Designing an antibody Fv against a Kazal domain protein

The target is a small, cysteine-rich Kazal domain protein from Flavobacteriales, and the sequence used here may be just one domain of it.

Target sequence: MVSCNKPLNCVPTPSSNNGICIDSTLIVDNGVCTEEWNPVCGCNGVTYSNSCHATIFGGVTSYVPGECCD

The binder is an antibody Fv with two chains, VH and VL. Residues are numbered sequentially along each chain, not by an antibody numbering scheme.

Starting design: VH: EVQLQQSGAELVKPGASVKLSCKASGYTFTDQVMHWVKQRPGRGLEWIGRIIPEFGIAKYNLKFKSKATLTVDKPSSTAYMQLSSLTSEDSAVYYCAREDILNGIAMDYWGQGTTLTVSS VL: QAVVTQESALTTSPGETVTLTCRSSTGAVTTDTYRNWVQEKPRHLFTGLIGGLGNRVPGVPARFSGSLIGNKAALTITGAQTEDEAIYFCALFYNGEWVFGGGTKLTVL

Computed backbone of the complex, before any changes:
Amino acid sequence: MVSCNKPLNCVPTPSSNNGICIDSTLIVDNGVCTEEWNPVCGCNGVTYSNSCHATIFGGVTSYVPGECCD
Amino acid sequence: EVQLQQSGAELVKPGASVKLSCKASGYTFTDQVMHWVKQRPGRGLEWIGRIIPEFGIAKYNLKFKSKATLTVDKPSSTAYMQLSSLTSEDSAVYYCAREDILNGIAMDYWGQGTTLTVSS
Amino acid sequence: QAVVTQESALTTSPGETVTLTCRSSTGAVTTDTYRNWVQEKPRHLFTGLIGGLGNRVPGVPARFSGSLIGNKAALTITGAQTEDEAIYFCALFYNGEWVFGGGTKLTVL
């Protein structure tokens, strides 16, 4: 199976300083985020469409701008 | 040093609304979460809700869903809570409290509290 | 709806080890249960002690520690001091909401 096409300008997965990447207390099930494509790479190695999606739907505590390399 | 400075005591009439403020300093306001808590004598503490200032998105205790509205003003690093249709049951001390997202420590630093008195 | 229960009052002496507990009506408190321990001193002075999954807030004295004992969250003060006389609240996170216990009044004599 050939690899998927990855963006050439992807970013490395960031770490969480205390080893806790997901905090489910951040999640808002009925939350509304913008639909703007402004991707971030979460500490869980997942690319989210923007930081709002990473936080209130993913519960991600740490992320950096850009798409994840993996 | 993290500090949460709350607005002064309020004396209001039943049926009115009030807007309480909590000005944050000593950290990046949009990097963390802000909680609000109610304290009445003999009733302990009740969690009202919290807001994520970066996005302006709040989550409420079901009991307070129609009573409280949480907002923020990012430029002034200030969180607000509006309480509507006030009754004597709303007379209490109200606190803002910060959450440290990286450590998952909800309510690590607290404001000094705002006393609300709803005159009967 | 979860109910969080704490001892109403405990008495200890300076230098003693005392443990406060925090029980949930919905079942065991586990390693996955988010929890807070908060100290209230006179004139509404609130300070977070332990949070998240048991982490001490930076700057809190090392004599304060959080743990799980059986099915309950626990706050242990190892070598209690007179300034530890306060009310201690536990909060647990269930179904998207934080629920506070009734608080434990700790007297240090």

The site on the target takes in a stretch of loop and short helix from Asn17 to Val32, a second helix bearing Ser51, Cys52, Thr55 and Ile56, and nearby Thr61 and Tyr63. Every structure and every effect on binding described here is a computational prediction, not a measurement.

In the starting design, VH Arg50 hydrogen-bonds to the backbone of target Thr25, while VH Phe55 and Ile57 lie against the second helix. In CDR-H3, VH Glu99 sits near target Asp23, VH Ile101 rests on Leu26 and Thr61, and VH Asn103 hydrogen-bonds to Asn18. VL Tyr34 covers target residues 22 to 25, and VL Phe93 also meets Thr25. Each step mutates the current lead, the best design so far, and is compared with it.

Step 1 makes VH L102V in CDR-H3. The variant is predicted to be a far worse binder than the current lead. VH Leu102 only grazes target Asn18 and Thr61, yet with valine the complex cannot be modelled reliably. Such light contacts do not explain the loss, though a side chain that branches close to the backbone might disturb the loop's shape.

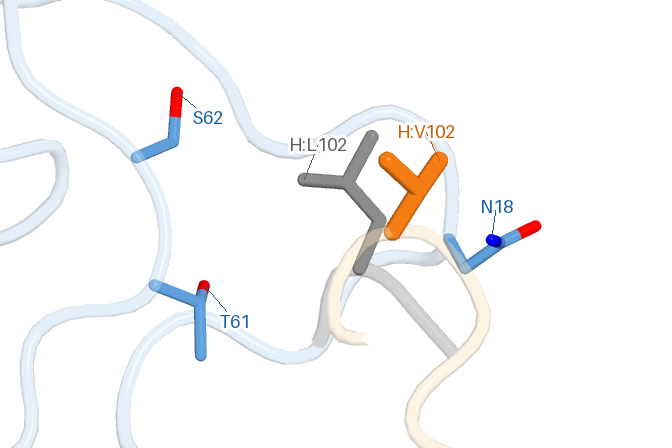
VH L102V laid onto the earlier design's pose near target Asn18, Thr61 and Ser62, with the old side chain gray, the new one orange and target residues blue. These views use one predicted model apiece and draw its polar contacts as dashes; the text follows the consensus of the predictions, so the two can differ.

Step 2 tries VL Y34I in CDR-L1. The takeaway is that predicted binding deteriorates sharply. The tyrosine hydrogen-bonds to the backbone of target Ile22 and Ser24 and lies against Asp23 and Thr25. Isoleucine offers neither a flat ring nor a polar group, which may be why no dependable binding arrangement emerges.

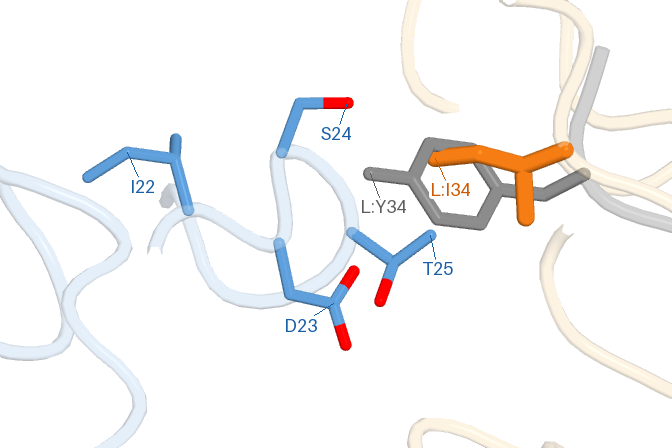
VL Y34I beside target Ile22, Asp23, Ser24 and Thr25.

Step 3 pairs VH F55Q with VH A58T in CDR-H2. Introduced into the current lead, they produce a large loss in predicted binding, and the placement on the target becomes uncertain. VH Phe55 covers target Ser51, Cys52 and Thr55, whereas VH Ala58 only brushes Val28. Trading a broad nonpolar ring for a flexible amide is the likelier cause, but the two mutations are not tested apart.

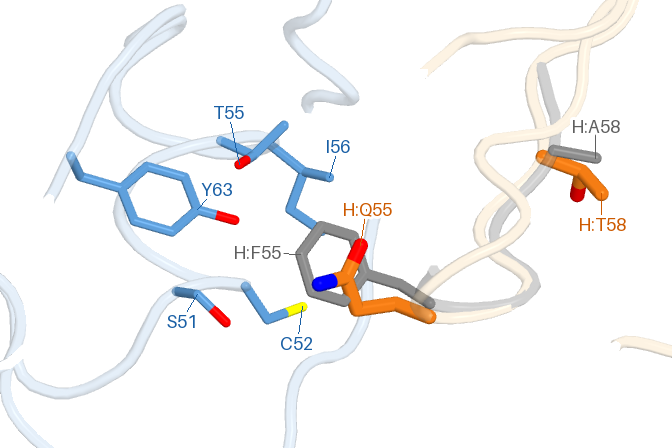
VH F55Q and A58T laid onto the earlier design's pose, with target Ser51, Cys52, Thr55, Ile56 and Tyr63.

Step 4 combines VH R50K, I57R and N103R with VL Y34D. The variant behaves as a severely compromised binder in the prediction, with no trustworthy pose. Three of the replaced residues hydrogen-bond to the target, and the fourth, VH Ile57, nestles against Val28 and Ile56. A charge on that nonpolar patch could be costly, as could an aspartate near target Asp23, but the blame cannot be divided.

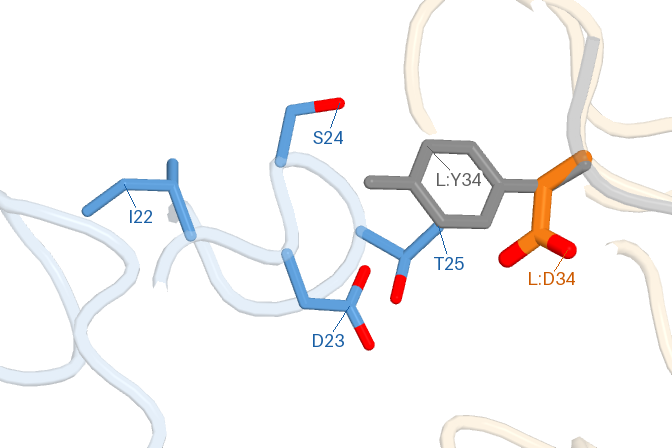
VL Y34D laid onto the earlier design's pose, with target Ile22 through Thr25.

Step 5 brings together VH I101T and VL Y34H. This variant is predicted to bind the target worse. The smaller, more polar VH Thr101 gives up the isoleucine's contacts with target Leu26 and Thr61. VL His34 still lies against Asp23 and Thr25 but lacks the tyrosine's backbone hydrogen bonds. VH Leu102 picks up a contact with Asn17, apparently too little to compensate. Either mutation, or both, could account for the decline.

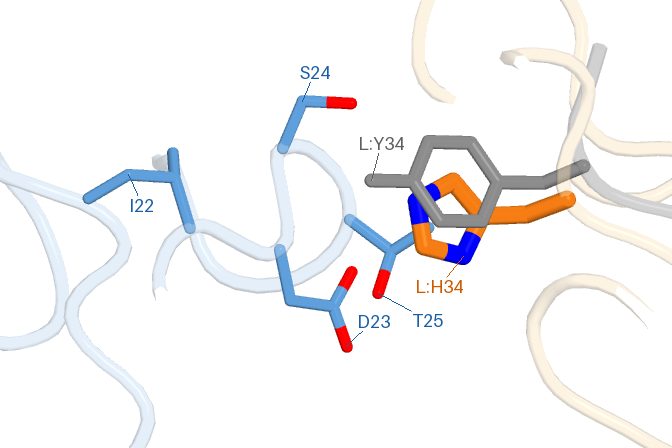
VL Y34H with target Ile22, Asp23, Ser24 and Thr25.

Step 6 makes VH R50K, I101L and L102R, along with VL F93I. The result is expected to be a much worse binder than the current lead, and its position on the target is unresolved. The mutations alter two partners of target Thr25, VH Arg50 and VL Phe93, and reshape the CDR-H3 residues near Leu26 and Thr61. Even conservative swaps change reach and branching, though no single one is implicated here.

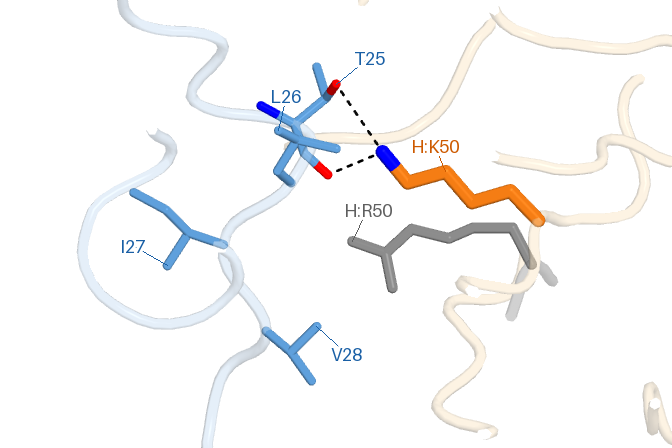
VH R50K near target Thr25, Leu26, Ile27 and Val28.

Step 7 tests VH V33A, R50T and I57Y with VL N55F. Here predicted binding deteriorates, and no convincing complex forms. VH Val33 in CDR-H1 and VL Asn55 in CDR-L2 make only glancing contact, with target Leu26 and Ile20 respectively. The other two mutations look more consequential: threonine is probably too short to reach the Thr25 backbone, and tyrosine may crowd Val28 and Ile56.

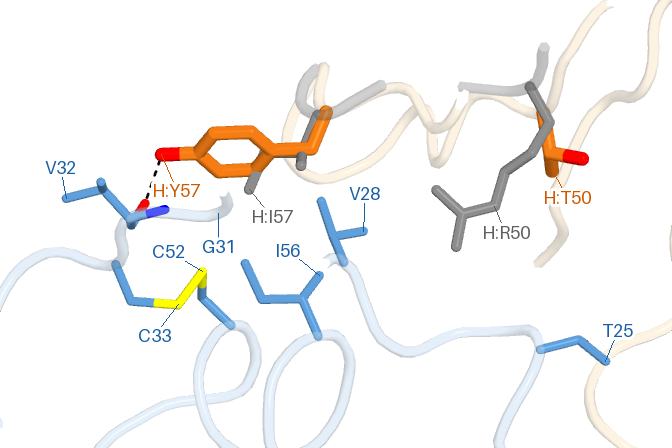
VH I57Y and R50T among target residues including Thr25, Val28, Cys52 and Ile56.

Step 8 tries VH I57W alone. Introduced into the current lead, it produces a steep loss in predicted binding. The isoleucine fits against target Val28 and Ile56, but with tryptophan no reliable fit is found. Both side chains are hydrophobic, so the likely problem is size and shape.

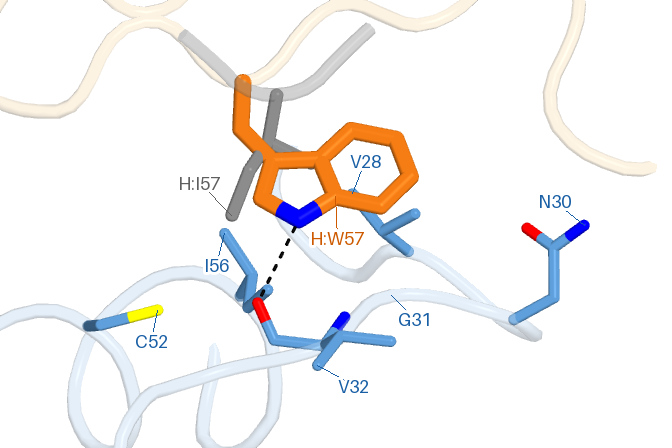
VH I57W with target Val28, Asn30, Gly31, Val32, Cys52 and Ile56.

Step 9 makes VL N55T and F93L. The modelled variant behaves as a badly compromised binder, without a well-defined pose. VL Asn55 hardly reaches target Ile20, while VL Phe93 in CDR-L3 presses on Thr25. Leucine keeps the nonpolar character but gives up the flat ring, a plausible cause that this pair cannot establish.

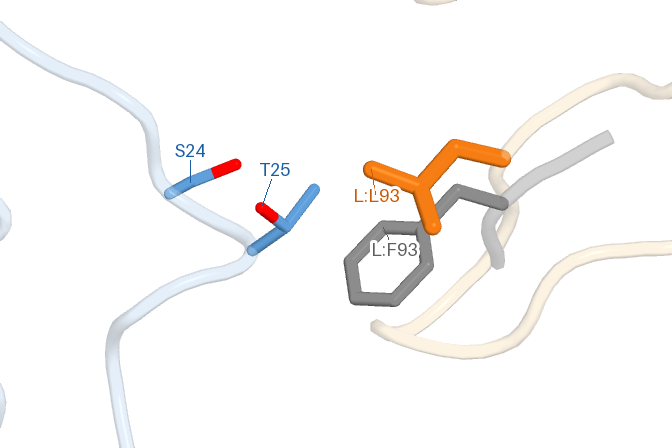
VL F93L beside target Ser24 and Thr25.

Step 10 tries VL Y34R. The variant is predicted to bind far worse, and cannot be placed on the target with confidence. Arginine can donate hydrogen bonds and might seem a natural partner for target Asp23. Its long, flexible chain, however, is probably a poor substitute for a ring seated against Asp23 and Thr25.

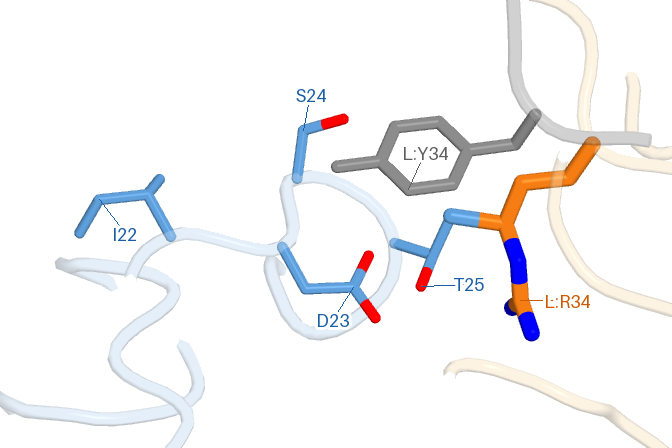
VL Y34R with target Ile22 through Thr25.

Step 11 pairs VH F55T with VH L102Y. This is predicted to be a far worse binder than the current lead, with no credible docked structure. Threonine would cover much less of target Ser51, Cys52 and Thr55 than phenylalanine does, and tyrosine adds bulk near Asn18 and Thr61. Both positions also change in earlier losses, so either could be responsible.

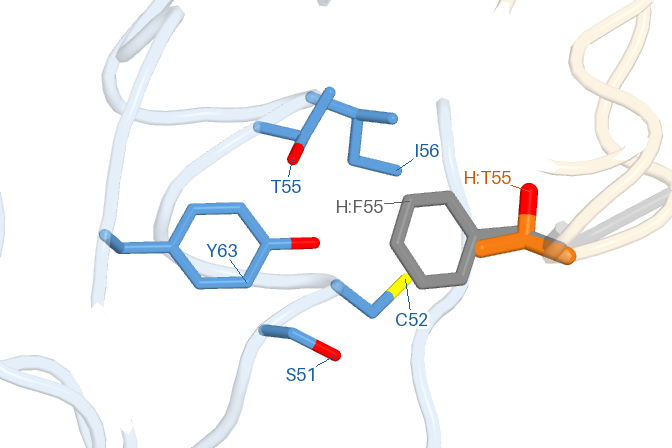
VH F55T laid onto the earlier design's pose, with target Ser51, Cys52, Thr55, Ile56 and Tyr63.

Step 12 combines VH I57V and E99Y with VL Y34H and L53R. The takeaway is that predicted binding improves, and the variant becomes the current lead, carrying all four mutations forward. VH Glu99 had placed a negative charge near target Asp23, and the neutral Tyr99 hydrogen-bonds to that aspartate instead. VH Val57 keeps the contacts with Val28 and Ile56. VL His34 lies against Asp23 and Thr25 and hydrogen-bonds to Ser24. In CDR-L2, VL Arg53 rests on Ile20, where the leucine made no consistent contact. Elsewhere, VL Trp98 gains a contact with Thr25 and VH Ile101 loses Thr61.

Relief of charge repulsion is an attractive explanation, but no mutation is isolated. Notice that Y34H also appears in the loss at step 5, so histidine is workable in this company without necessarily being an improvement itself.

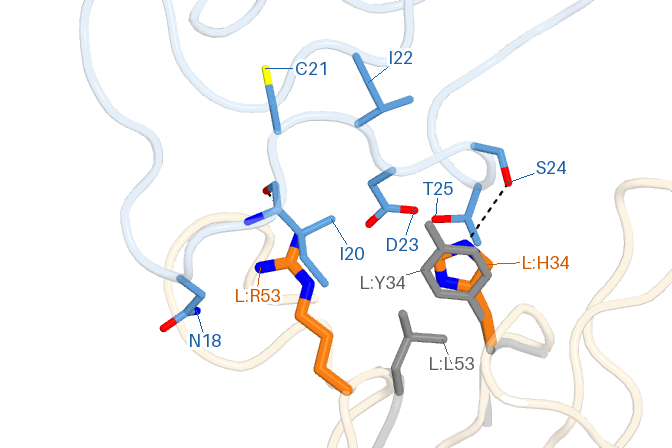
VL Y34H and L53R with target Asn18 and Ile20 through Thr25.

Step 13 makes VH N103G and I105A in CDR-H3. Introduced into the current lead, they produce a gain in predicted binding, and both are kept. VH residue 103 hydrogen-bonds to target Asn18 through its own backbone, so glycine preserves the bond. VH Ala105 skims Asp23 much as the isoleucine did, and VH Ile101 regains Thr61. The contacts change little, but smaller side chains may let the loop settle more comfortably.

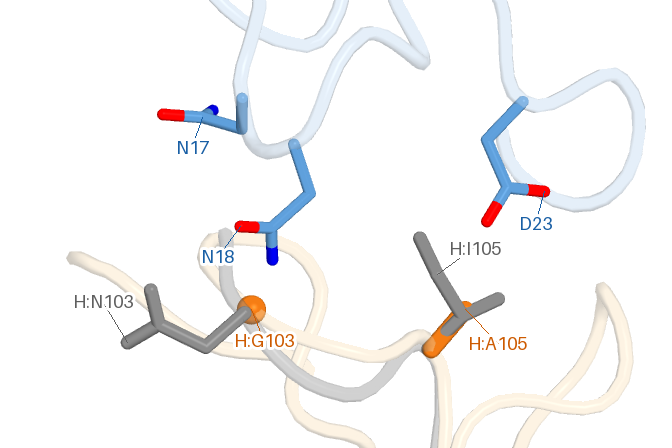
VH N103G and I105A near target Asn17, Asn18 and Asp23.

Step 14 tries VL Y94D in CDR-L3. The variant behaves as a binder roughly equivalent to the current lead in the prediction, and is not adopted. Neither side chain makes lasting contact with the target, which probably explains why so large a chemical change matters so little.

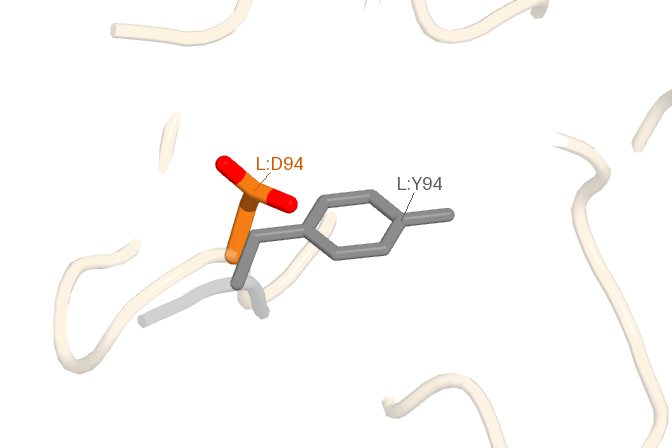
VL Y94D, with no target residue close enough to be drawn.

Step 15 combines VH M34I and Y99R with VL R53I and N95G. The variant is expected to bind much worse, and its pose is unreliable. VH Met34 and VL Asn95 have no regular target contacts, but VH Tyr99 both hydrogen-bonds to and lies against Asp23, and VL Arg53 meets Ile20. Arginine at VH 99 could in principle pair with the aspartate, yet any such attraction fails to rescue this combination.

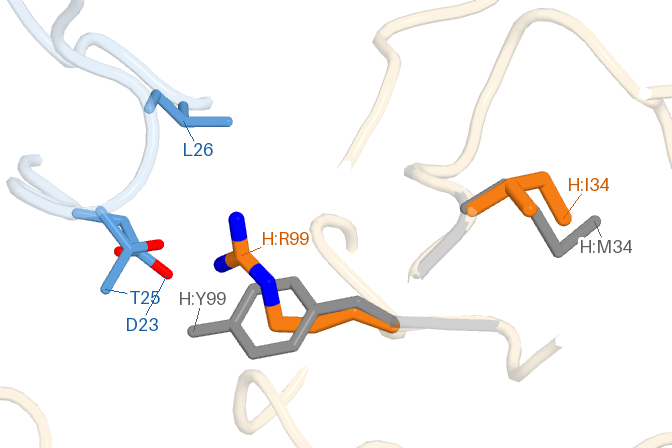
VH Y99R and M34I laid onto the earlier design's pose, with target Asp23, Thr25 and Leu26.

Step 16 makes VH R50Y in CDR-H2. The variant is predicted to be a better binder and becomes the current lead. By this stage VH Arg50 hydrogen-bonds to the backbone of both target Thr25 and Leu26. Tyrosine keeps those bonds and adds packing against Thr25 and Val28, although VH Ile101 again loses Thr61. Since the mutation is made alone, it earns the credit, probably because a rigid ring with a hydroxyl supplies polar and nonpolar contact together.

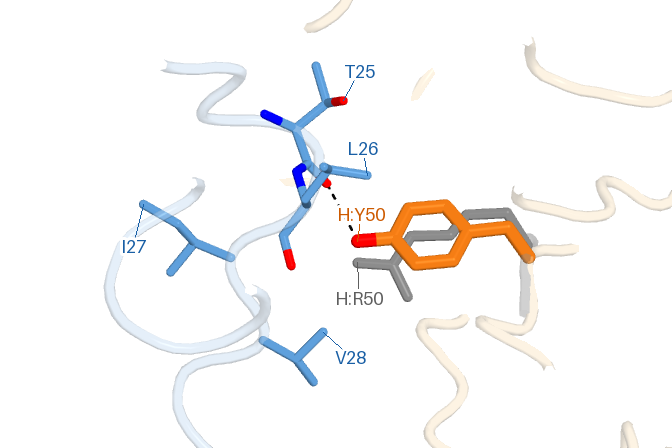
VH R50Y with target Thr25, Leu26, Ile27 and Val28.

Step 17 tries VL N55T alone. Here predicted binding holds steady, and the current lead is unchanged. The asparagine now just brushes target Asn18, and threonine makes no persistent contact. This points toward VL F93L as the trouble in step 9, although the surrounding design has since changed.

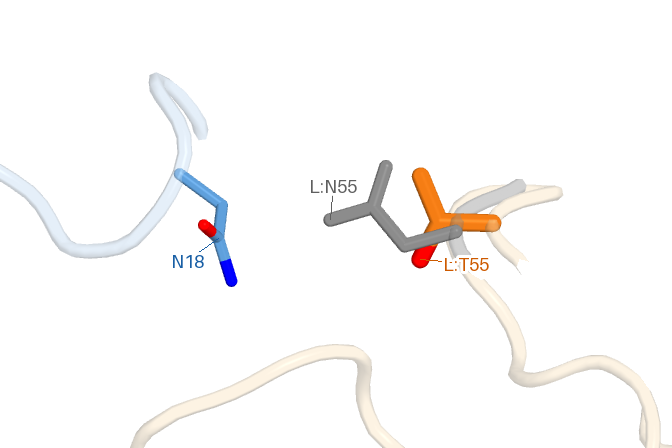
VL N55T near target Asn18.

Step 18 combines VH V33S, F55M and G104L with VL N55L. Introduced into the current lead, they produce a large loss in predicted binding and leave the complex poorly defined. VH Val33 lies at the edge of target Leu26, and VH Gly104 and VL Asn55 at the edge of Asn18. Methionine removes the ring covering Ser51, Cys52 and Thr55, while leucine in place of glycine could strain CDR-H3. Their separate effects are unknown.

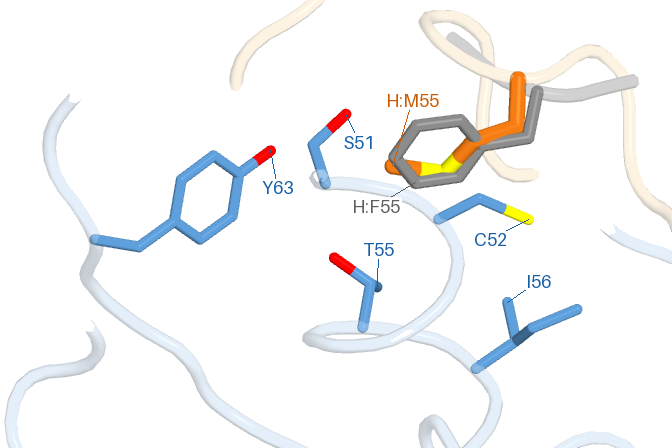
VH F55M with target Ser51, Cys52, Thr55, Ile56 and Tyr63.

The best design overall is the one from step 16. It carries VH R50Y, I57V, E99Y, N103G and I105A, with VL Y34H and L53R. It is predicted to bind far better than the starting design, and its interface is modelled with confidence.

Final design: VH: EVQLQQSGAELVKPGASVKLSCKASGYTFTDQVMHWVKQRPGRGLEWIGYIIPEFGVAKYNLKFKSKATLTVDKPSSTAYMQLSSLTSEDSAVYYCARYDILGGAAMDYWGQGTTLTVSS VL: QAVVTQESALTTSPGETVTLTCRSSTGAVTTDTHRNWVQEKPRHLFTGLIGGRGNRVPGVPARFSGSLIGNKAALTITGAQTEDEAIYFCALFYNGEWVFGGGTKLTVL

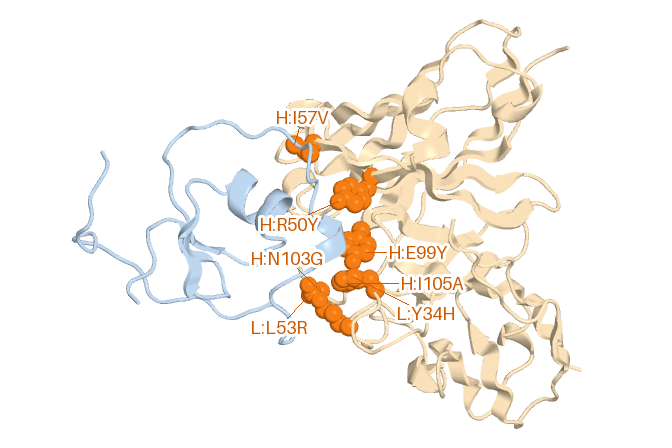
The whole final complex, with the target pale blue, the binder pale orange and side chains that differ from the start as orange spheres.

The predictions favor a binder that surrounds target Asp23 through Leu26 with rings, several of them able to hydrogen-bond. VH Tyr50 engages the backbone of Thr25 and Leu26, VH Tyr99 meets Asp23, and VL His34 bonds to Ser24, while VL Phe93 and Trp98 close around Thr25. At VL 34, tyrosine or histidine can serve, but isoleucine and arginine are disfavored. An acidic side chain near Asp23 is probably best avoided, and nothing here shows that a positive one helps.

Around this center, the predictions favor a compact branched residue at VH 57 against target Val28 and Ile56, where tryptophan appears too large. VH Phe55 on the second helix, VH Ile101 on Leu26 and VL Phe93 are worth keeping, though their replacements lose only in combinations. VH Lys59 adds a hydrogen bond to the Ile27 backbone and a contact with Val28, and VL Arg53 covers Ile20. In CDR-H3, the favored pattern retains VH Leu102 and has small residues at VH 103 and 105, with the backbone of 103 reaching Asn18. VL 94 and VL 55 tolerate the single mutations tried, but Leu102 is a reminder that a residue with little target contact is not always free to change.